# Fitting an antibody to an exposed tryptophan on ribonuclease P protein component 4

A protein surface that mixes greasy side chains with exposed backbone and charged groups sets a binder two tasks at once. It has to cover the nonpolar atoms, and it has to leave the polar ones with either water or a new hydrogen-bonding partner. The site considered here, on ribonuclease P protein component 4 from Thermoprotei, is such a surface, with a tryptophan, a methionine and several leucines lying near lysine, arginine and glutamate.

The binder is an antibody Fv, followed through a ranked series of variants, each compared with the running best. Every structure and binding effect described here is a computational prediction, not a measurement.

Target sequence: MGFTRSKRILRDLVIQRIHILRDLSHEAIRRGDVELALVASSMIFRLSMRNSVRLPKEIKRGFCKKCRAPLIPGLTAMVRLRRKGSRKLRIVTCLLCWNIHRLELKQG

Starting design: VH: QVQLVQSGAEVKKPGSSVKVSCKASGGSFSFLGFHWVRQAPGQGLEWIGRIVPLIDNINYNQKFKGRATITADKSTSTAYMELSSLRSEDTAVYYCARPGLGRLVSLDYWGQGTLVTVSS VL: QIQLTQSPSSLSASVGDRVTITCSASSSVTYTYWYQQKPGKAPKAWIYYTSNLYSGVPSRFSGSGSGTDYTLTISSLQPEDFATYYCQQFYDYSLTFGGGTKVEIK

Predicted structure:
Amino acid sequence: MGFTRSKRILRDLVIQRIHILRDLSHEAIRRGDVELALVASSMIFRLSMRNSVRLPKEIKRGFCKKCRAPLIPGLTAMVRLRRKGSRKLRIVTCLLCWNIHRLELKQG
Amino acid sequence: QVQLVQSGAEVKKPGSSVKVSCKASGGSFSFLGFHWVRQAPGQGLEWIGRIVPLIDNINYNQKFKGRATITADKSTSTAYMELSSLRSEDTAVYYCARPGLGRLVSLDYWGQGTLVTVSS
Amino acid sequence: QIQLTQSPSSLSASVGDRVTITCSASSSVTYTYWYQQKPGKAPKAWIYYTSNLYSGVPSRFSGSGSGTDYTLTISSLQPEDFATYYCQQFYDYSLTFGGGTKVEIK
């Protein structure tokens, strides 16, 4: 009972810190400080693992799976939409390591 | 102000190797891609490959995979391209080039070029 | 790997002429990039993201296109514009260049 409430409070604090670090990483990229951006992203993943807190999907999808750079369209990422049959794919290429991320978009 | 200064011209025999250097100044060396592009006399531009030193990520044009080796030395802000098993058709001007911030796939800055002549 | 075909490979034109250079991709690309090269010199970055001019590029230059078909246009050719122009694209771990278009004075 007490541990469950304390874990929820800790989880909420960790997630708040993760959002702050995400904003820092994006601002660092806009300023050209790629090293700071990568440090911030590594801290996000370390906080998630150390505290056993699952990353929100919007945070997780905002970083390259290979090099952990923030994926910012027009700066660090190239985005294209591709139709494959009835499916729509969002294709995001990391411009630092050129890793490709594919996300299938739902059809209504 | 970004500057890319390349090593001098070289004359090589078929079957040998050449290593061209590109020293960067006036910008970040570590996180921007350093590209190698060659141009045979009277011909167009041909991309060889690139390296991003910060993450040690290297990509090659498939045509040169196995013959080209791209490396970087962060302590001297110098990128290198080595091409082995040289043939006469490898005679070209070899350029290093670097993108600008925010345009990581366009080649904003170019070195002066290094002429490599392969003849017997 | 995506092939870029430039047309024409060369052209002769007079000062003041409108010049159009085409760049056709073997499959759809997102953006093209353009370079100007004069004899004995390294290429210069000229146009990025299909239509944006680099600093110092005269406003008589323009770029356009989408999908597989892209163009570079010079609205009124000037003597300093005689050069070779290359298009470039990025896709799937490689950059590719077009074969170039040499613009010569008539």

Residues are numbered sequentially along each chain, not by an antibody scheme, and the binder's are labelled heavy or light.

In the starting model, target Trp98 is surrounded by heavy His35, Trp47, Arg50 and Asn59, together with light Phe90, Tyr93 and Leu95. CDR-H2 also covers target Cys67, Leu96 and Cys97 and reaches a helix at Glu35 and Leu38. Heavy Arg50 and light Tyr49 make hydrogen bonds to the target backbone, at Leu96 and Gly74 respectively.

## 1. Heavy p.Phe34Thr and light p.Tyr93Arg

Heavy p.Phe34Thr in CDR-H1 and light p.Tyr93Arg in CDR-L3 are together expected to enhance affinity. Both are carried forward.

Heavy position 34 has no steady contact with the target before or after. At light position 93, tyrosine rests against target Trp98. Arginine keeps that contact, adds a hydrogen bond to the Trp98 backbone and reaches Ile100. Its long aliphatic stem and hydrogen-donating tip plausibly suit this mixed surface, although this variant alone cannot divide the credit.

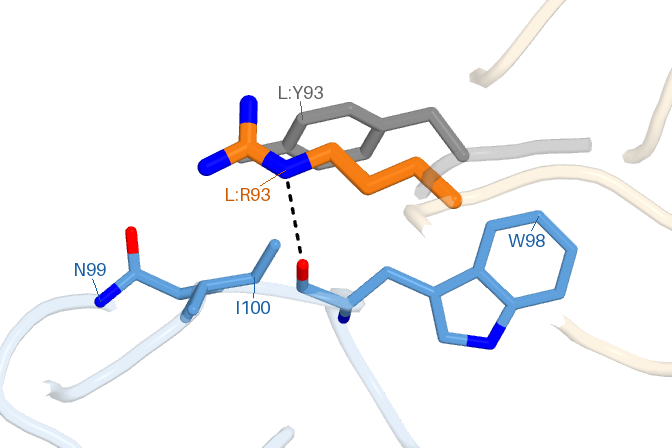
Light p.Tyr93Arg, with the old side chain in gray, the new one in orange, and target Trp98, Asn99 and Ile100 in blue. These views use one predicted model apiece and draw its polar contacts as dashes; the text goes by what most predictions agree on, which may be fewer bonds.

## 2. Heavy p.Ile55Leu and p.Asn57Asp

With heavy p.Ile55Leu and p.Asn57Asp, both in CDR-H2, the modelled interaction gets weaker, and neither is kept.

Leucine meets the same target residues as isoleucine: Cys67, Leu96 and Cys97. Aspartate stays against target Cys97 and gains a salt bridge with Lys66, but neighbouring heavy Leu54 loses target Glu35 and Leu38. A salt bridge competes with water, so it may be too little compensation for the lost helix packing.

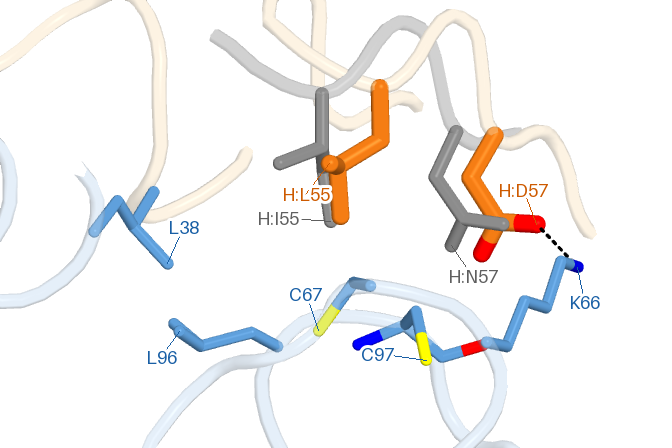
Heavy p.Ile55Leu and p.Asn57Asp with target Leu38, Lys66, Cys67, Leu96 and Cys97.

## 3. Heavy p.Ile55Phe and p.Asn57Trp

Placing aromatics at the same positions, through heavy p.Ile55Phe and p.Asn57Trp, leaves predicted affinity about the same. The running best stands.

The contacts change hands. Tryptophan covers target Cys67, Leu96 and Cys97, previously the job of heavy Ile55. Phenylalanine moves onto target Leu38, while heavy Leu54 leaves both that residue and Glu35. Heavy Leu104 also picks up target Leu96. Much the same surface ends up covered, which may explain the even result.

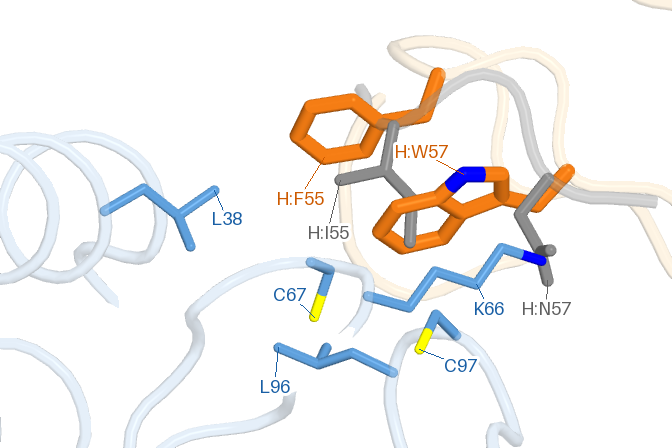
Heavy p.Ile55Phe and p.Asn57Trp with target Leu38, Lys66, Cys67, Leu96 and Cys97.

## 4. Light p.Tyr49Phe

Light p.Tyr49Phe, in CDR-L2, gives a comparable predicted binder and is not adopted.

Tyrosine makes a hydrogen bond to the backbone of target Gly74, whereas phenylalanine, lacking the hydroxyl, only grazes that residue. The bond appears to be worth little overall, perhaps because water serves the backbone equally well.

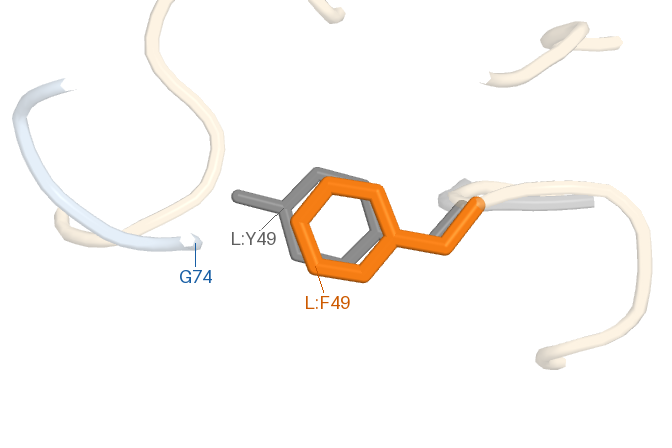
Light p.Tyr49Phe beside target Gly74.

## 5. Heavy p.Gly102Asp

In CDR-H3, heavy p.Gly102Asp makes little difference to the modelled interaction, so glycine stays.

Both residues lie at the very edge of contact with target Gly74 and Leu75. The added carboxylate finds no partner on the target and probably remains in solvent, where it would neither contribute nor cost much.

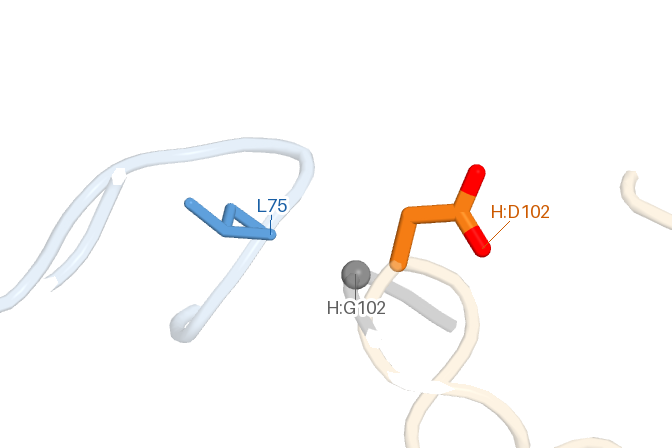
Heavy p.Gly102Asp near target Leu75.

## 6. Light p.Tyr33Phe

The CDR-L1 replacement light p.Tyr33Phe is expected to leave affinity essentially unchanged and is not carried forward.

Tyrosine only brushes target Met78, and phenylalanine has no lasting contact at all. With so little interaction to lose, the hydroxyl seems dispensable.

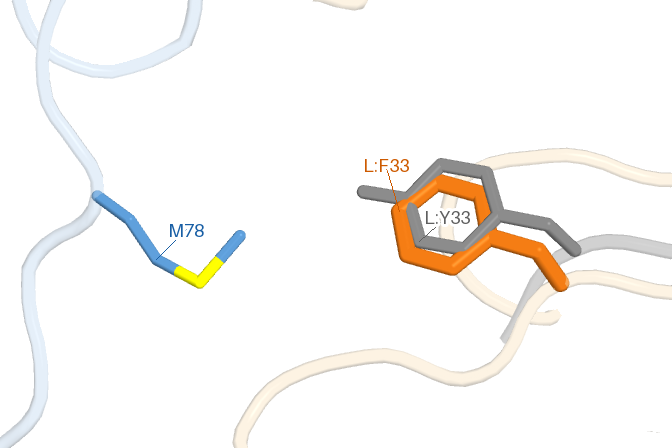
Light p.Tyr33Phe near target Met78.

## 7. Heavy p.Asn59Met

Heavy p.Asn59Met, in CDR-H2, is predicted to destabilize the complex. Asparagine is retained.

Either side chain lies against target Trp98, and the variant even gains a hydrogen bond from light Tyr91 to target Arg80, so the contacts do not explain the loss. One possibility is that a short amide fits the crowded surroundings of the tryptophan better than a longer, flexible methionine.

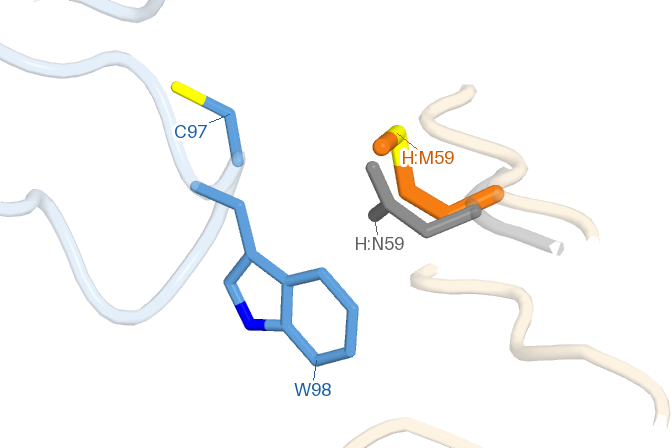
Heavy p.Asn59Met with target Cys97 and Trp98.

## 8. Heavy p.Leu104Ile

The variant carrying heavy p.Leu104Ile in CDR-H3 is a poorer predicted binder and is set aside.

In the running best, leucine touches target Thr76 and Leu95. Isoleucine keeps only the latter, and light Thr30 also loses target Met78. The two side chains are equal in size, but isoleucine branches closer to the backbone, which suggests that shape matters here as well as hydrophobicity.

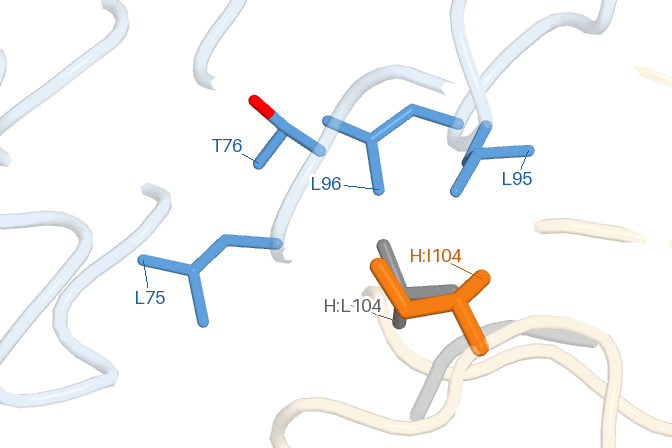
Heavy p.Leu104Ile with target Leu75, Thr76, Leu95 and Leu96.

## 9. Heavy p.Asn57Trp

On its own, heavy p.Asn57Trp is expected to reduce affinity sharply. The running best is unchanged.

Asparagine sits against target Cys97, but the tryptophan variant cannot be placed reliably, so its contacts are unknown. The same replacement is tolerated alongside heavy p.Ile55Phe in variant 3. Perhaps phenylalanine, by shifting to target Leu38, frees space that heavy Ile55 otherwise occupies.

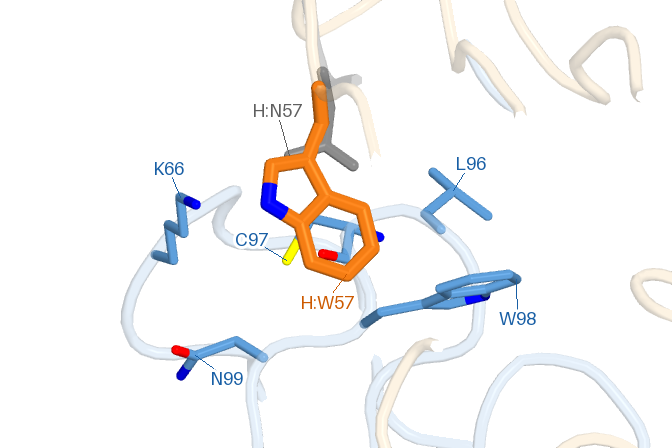
Heavy p.Asn57Trp, laid onto the earlier design's pose, with target Lys66, Leu96, Cys97, Trp98 and Asn99.

## 10. Light p.Thr30Ser and p.Arg93Tyr

When light p.Thr30Ser in CDR-L1 is combined with light p.Arg93Tyr, a return to the starting residue, the modelled interaction gets weaker. Both are dropped.

At light position 30, threonine's contact with target Met78 gives way to serine touching and hydrogen bonding with target Arg80. At light position 93, tyrosine still meets target Trp98 but gives up the backbone hydrogen bond and the Ile100 contact. From this pair alone, either change could be responsible.

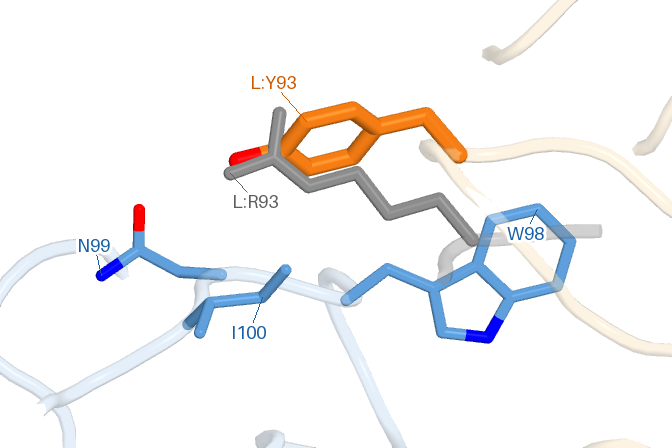
Light p.Arg93Tyr with target Trp98, Asn99 and Ile100.

## 11. Light p.Thr30Ser

Light p.Thr30Ser by itself leaves predicted affinity about level, and threonine remains.

Here serine lies against target Met78 just as threonine does, so the extra methyl group seems unimportant. This points to the removal of light Arg93 as the likely cause of the loss in variant 10, and supports a role for that arginine in variant 1.

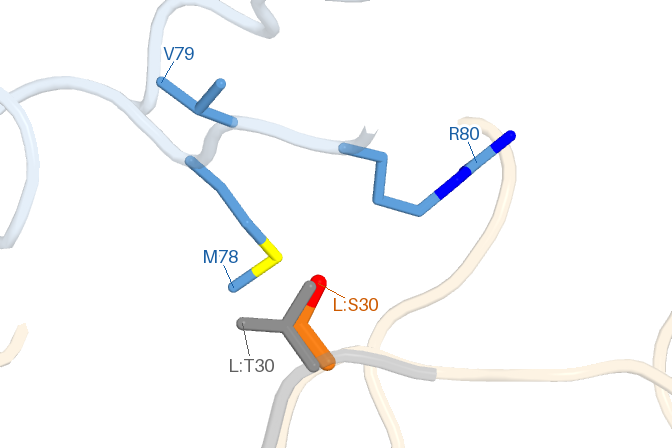
Light p.Thr30Ser with target Met78, Val79 and Arg80.

## 12. Light p.Phe90Tyr

Light p.Phe90Tyr, in CDR-L3, is predicted to destabilize the complex severely and is not kept.

Phenylalanine nestles among target Met78, Thr93, Leu95 and Trp98. With tyrosine, the model offers no trustworthy arrangement of the complex. A reasonable inference is that this largely nonpolar niche has neither the room nor a suitable partner for a hydroxyl, which must shed its water to enter.

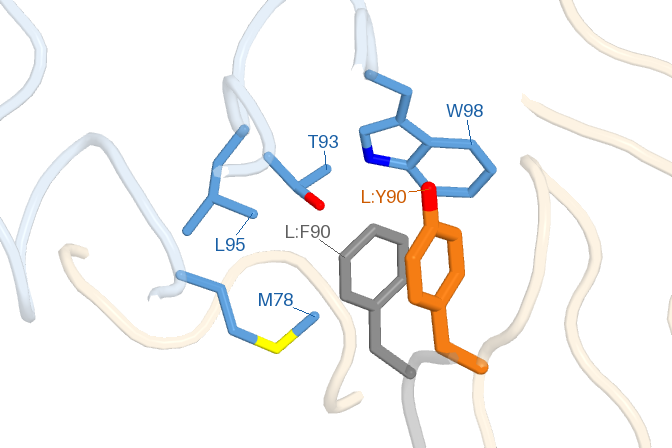
Light p.Phe90Tyr with target Met78, Thr93, Leu95 and Trp98.

## 13. Heavy p.Val105Pro

Heavy p.Val105Pro, in CDR-H3, gives a better predicted binder, which becomes the running best.

Valine leans on target Trp98, while proline merely skims Met78, so direct contacts do not account for the gain. Proline restricts the backbone and may hold the loop in a shape that suits the target, though that remains a conjecture.

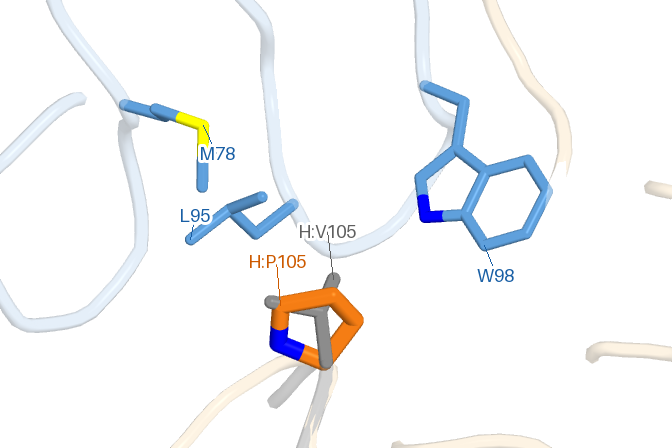
Heavy p.Val105Pro with target Met78, Leu95 and Trp98.

## 14. Heavy p.Leu104Tyr and p.Pro105Tyr

With heavy p.Leu104Tyr and p.Pro105Tyr side by side in CDR-H3, the modelled interaction gets much weaker. Leucine and proline stay.

Before the change, leucine contacts target Leu95 and proline lies just within reach of Met78. Afterwards the pose is too uncertain to read. Two bulky rings may crowd the interface, and losing proline may loosen the loop, but the effects cannot be separated.

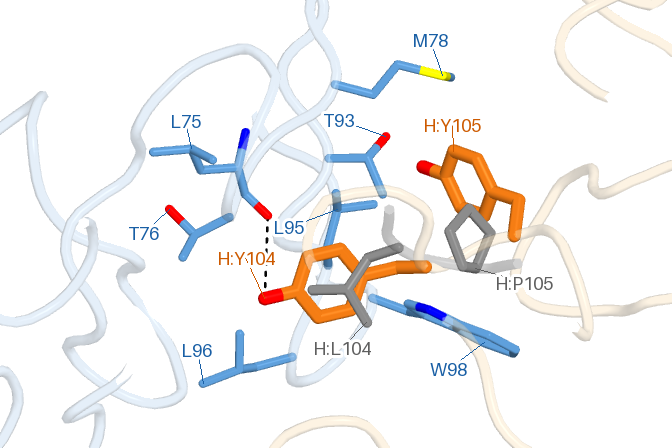
Heavy p.Leu104Tyr and p.Pro105Tyr with target residues including Thr76, Met78, Leu95 and Trp98.

## 15. Light p.Phe90Met

Back in CDR-L3, light p.Phe90Met is expected to reduce affinity greatly, so phenylalanine is retained.

Methionine keeps the contact with target Trp98 but loses Met78, Thr93 and Leu95. Although nonpolar, its slender chain apparently cannot span the niche as a flat ring does. Taken with variant 12, this suggests that the position needs both the breadth of a ring and a nonpolar tip.

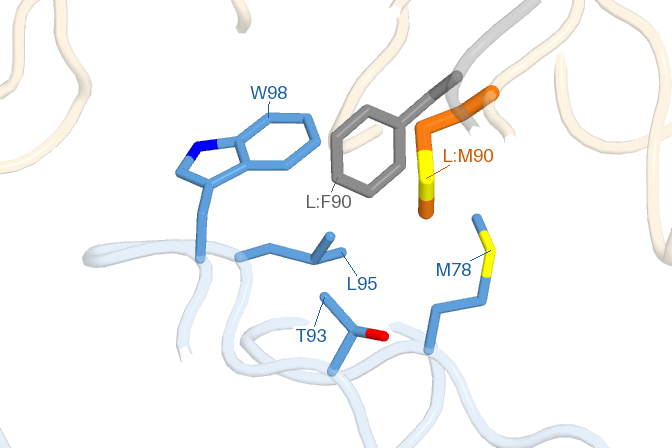
Light p.Phe90Met with target Met78, Thr93, Leu95 and Trp98.

## 16. Heavy p.Phe31Ser

The CDR-H1 replacement heavy p.Phe31Ser is predicted to stabilize the complex and joins the running best.

Serine preserves phenylalanine's contact with target Val34 despite being much smaller. Heavy Leu54 now reaches that valine too, and light Tyr31 gains target Met78. Removing the ring may let the surrounding loops settle closer to the target.

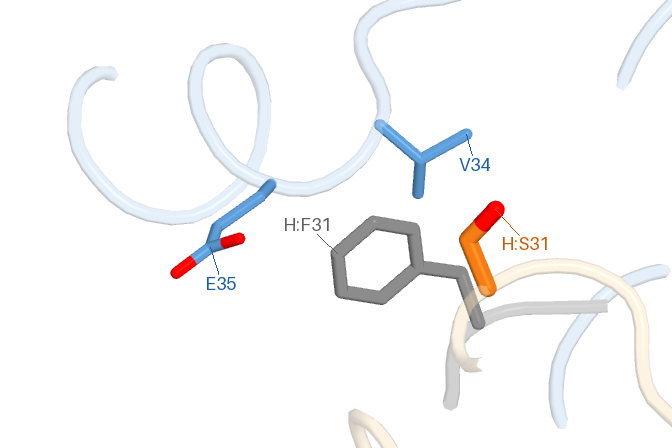
Heavy p.Phe31Ser with target Val34 and Glu35.

## 17. Heavy p.Ile55Trp

Predicted affinity holds roughly steady with heavy p.Ile55Trp in CDR-H2, and the variant is not adopted.

Tryptophan keeps target Cys67 and Leu96 and trades Cys97 for Leu38, while heavy Arg50 gains a hydrogen bond to the target's Cys97 backbone. Heavy Leu54, however, loses target Val34, Glu35 and Leu38. As in variant 3, a large ring here seems to gain helix contact at its neighbour's expense.

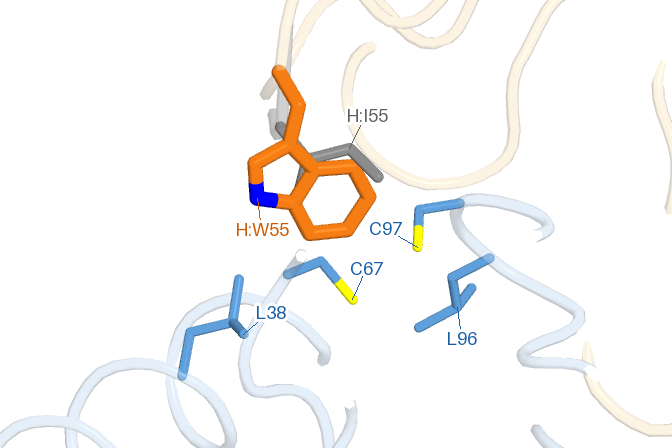
Heavy p.Ile55Trp with target Leu38, Cys67, Leu96 and Cys97.

## 18. Heavy p.Pro105Leu and light p.Thr30Asp

Pairing heavy p.Pro105Leu in CDR-H3 with light p.Thr30Asp in CDR-L1 yields a poorer predicted binder. Neither is carried forward.

Leucine reaches target Leu95 and Trp98, where proline only brushes Met78. Aspartate exchanges threonine's Met78 contact for packing and a salt bridge with target Arg80. Meanwhile, light Tyr31 loses target Met78 and light Phe90 loses target Leu95. The disturbed packing, or a more flexible loop, may outweigh the new contacts, but neither replacement is tested alone.

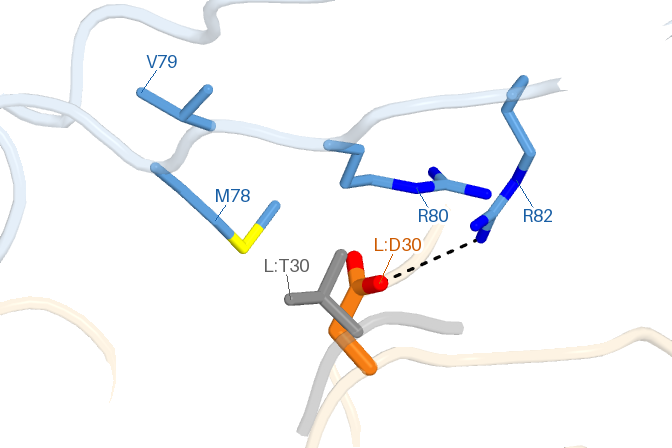
Light p.Thr30Asp with target Met78, Val79, Arg80 and Arg82.

## What this target wants from a binder

The best design overall is variant 16, which combines heavy p.Phe31Ser, p.Phe34Thr and p.Val105Pro with light p.Tyr93Arg. It is a far better predicted binder than the start, and its interface is modelled with confidence.

Final design: VH: QVQLVQSGAEVKKPGSSVKVSCKASGGSFSSLGTHWVRQAPGQGLEWIGRIVPLIDNINYNQKFKGRATITADKSTSTAYMELSSLRSEDTAVYYCARPGLGRLPSLDYWGQGTLVTVSS VL: QIQLTQSPSSLSASVGDRVTITCSASSSVTYTYWYQQKPGKAPKAWIYYTSNLYSGVPSRFSGSGSGTDYTLTISSLQPEDFATYYCQQFYDRSLTFGGGTKVEIK

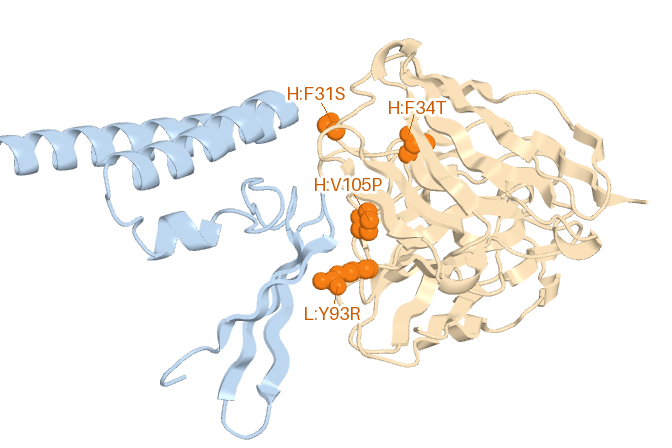
The whole final complex, with the target in pale blue, the binder in pale orange and the side chains that differ from the start as orange spheres.

The predictions favor a close-fitting enclosure for target Trp98. Light position 90 does best with phenylalanine, which bridges to target Met78, Thr93 and Leu95. Light position 93 appears to prefer arginine, able both to pack and to bond with the backbone, and heavy position 59 prefers asparagine to methionine. Heavy His35, Trp47 and Arg50 and light Leu95 complete the enclosure, though no variant tests them.

Around that core, the models favor leucine at heavy 104, proline at heavy 105 and a small serine at heavy 31. Heavy Leu54 and Ile55 cover the target's helix and nearby loops, and aromatics at heavy 55 bring no net gain. The hydroxyls of light Tyr33 and Tyr49 seem optional.

The changes to avoid, by these predictions, are a polar tip or a slender chain at light 90, isoleucine at heavy 104, paired tyrosines at heavy 104 and 105, and tryptophan at heavy 57 while Ile55 remains. Variants that gain a salt bridge to target Lys66 or Arg80 while losing packing elsewhere also rank lower, so the predictions favor preserving the nonpolar fit over reaching for those charges.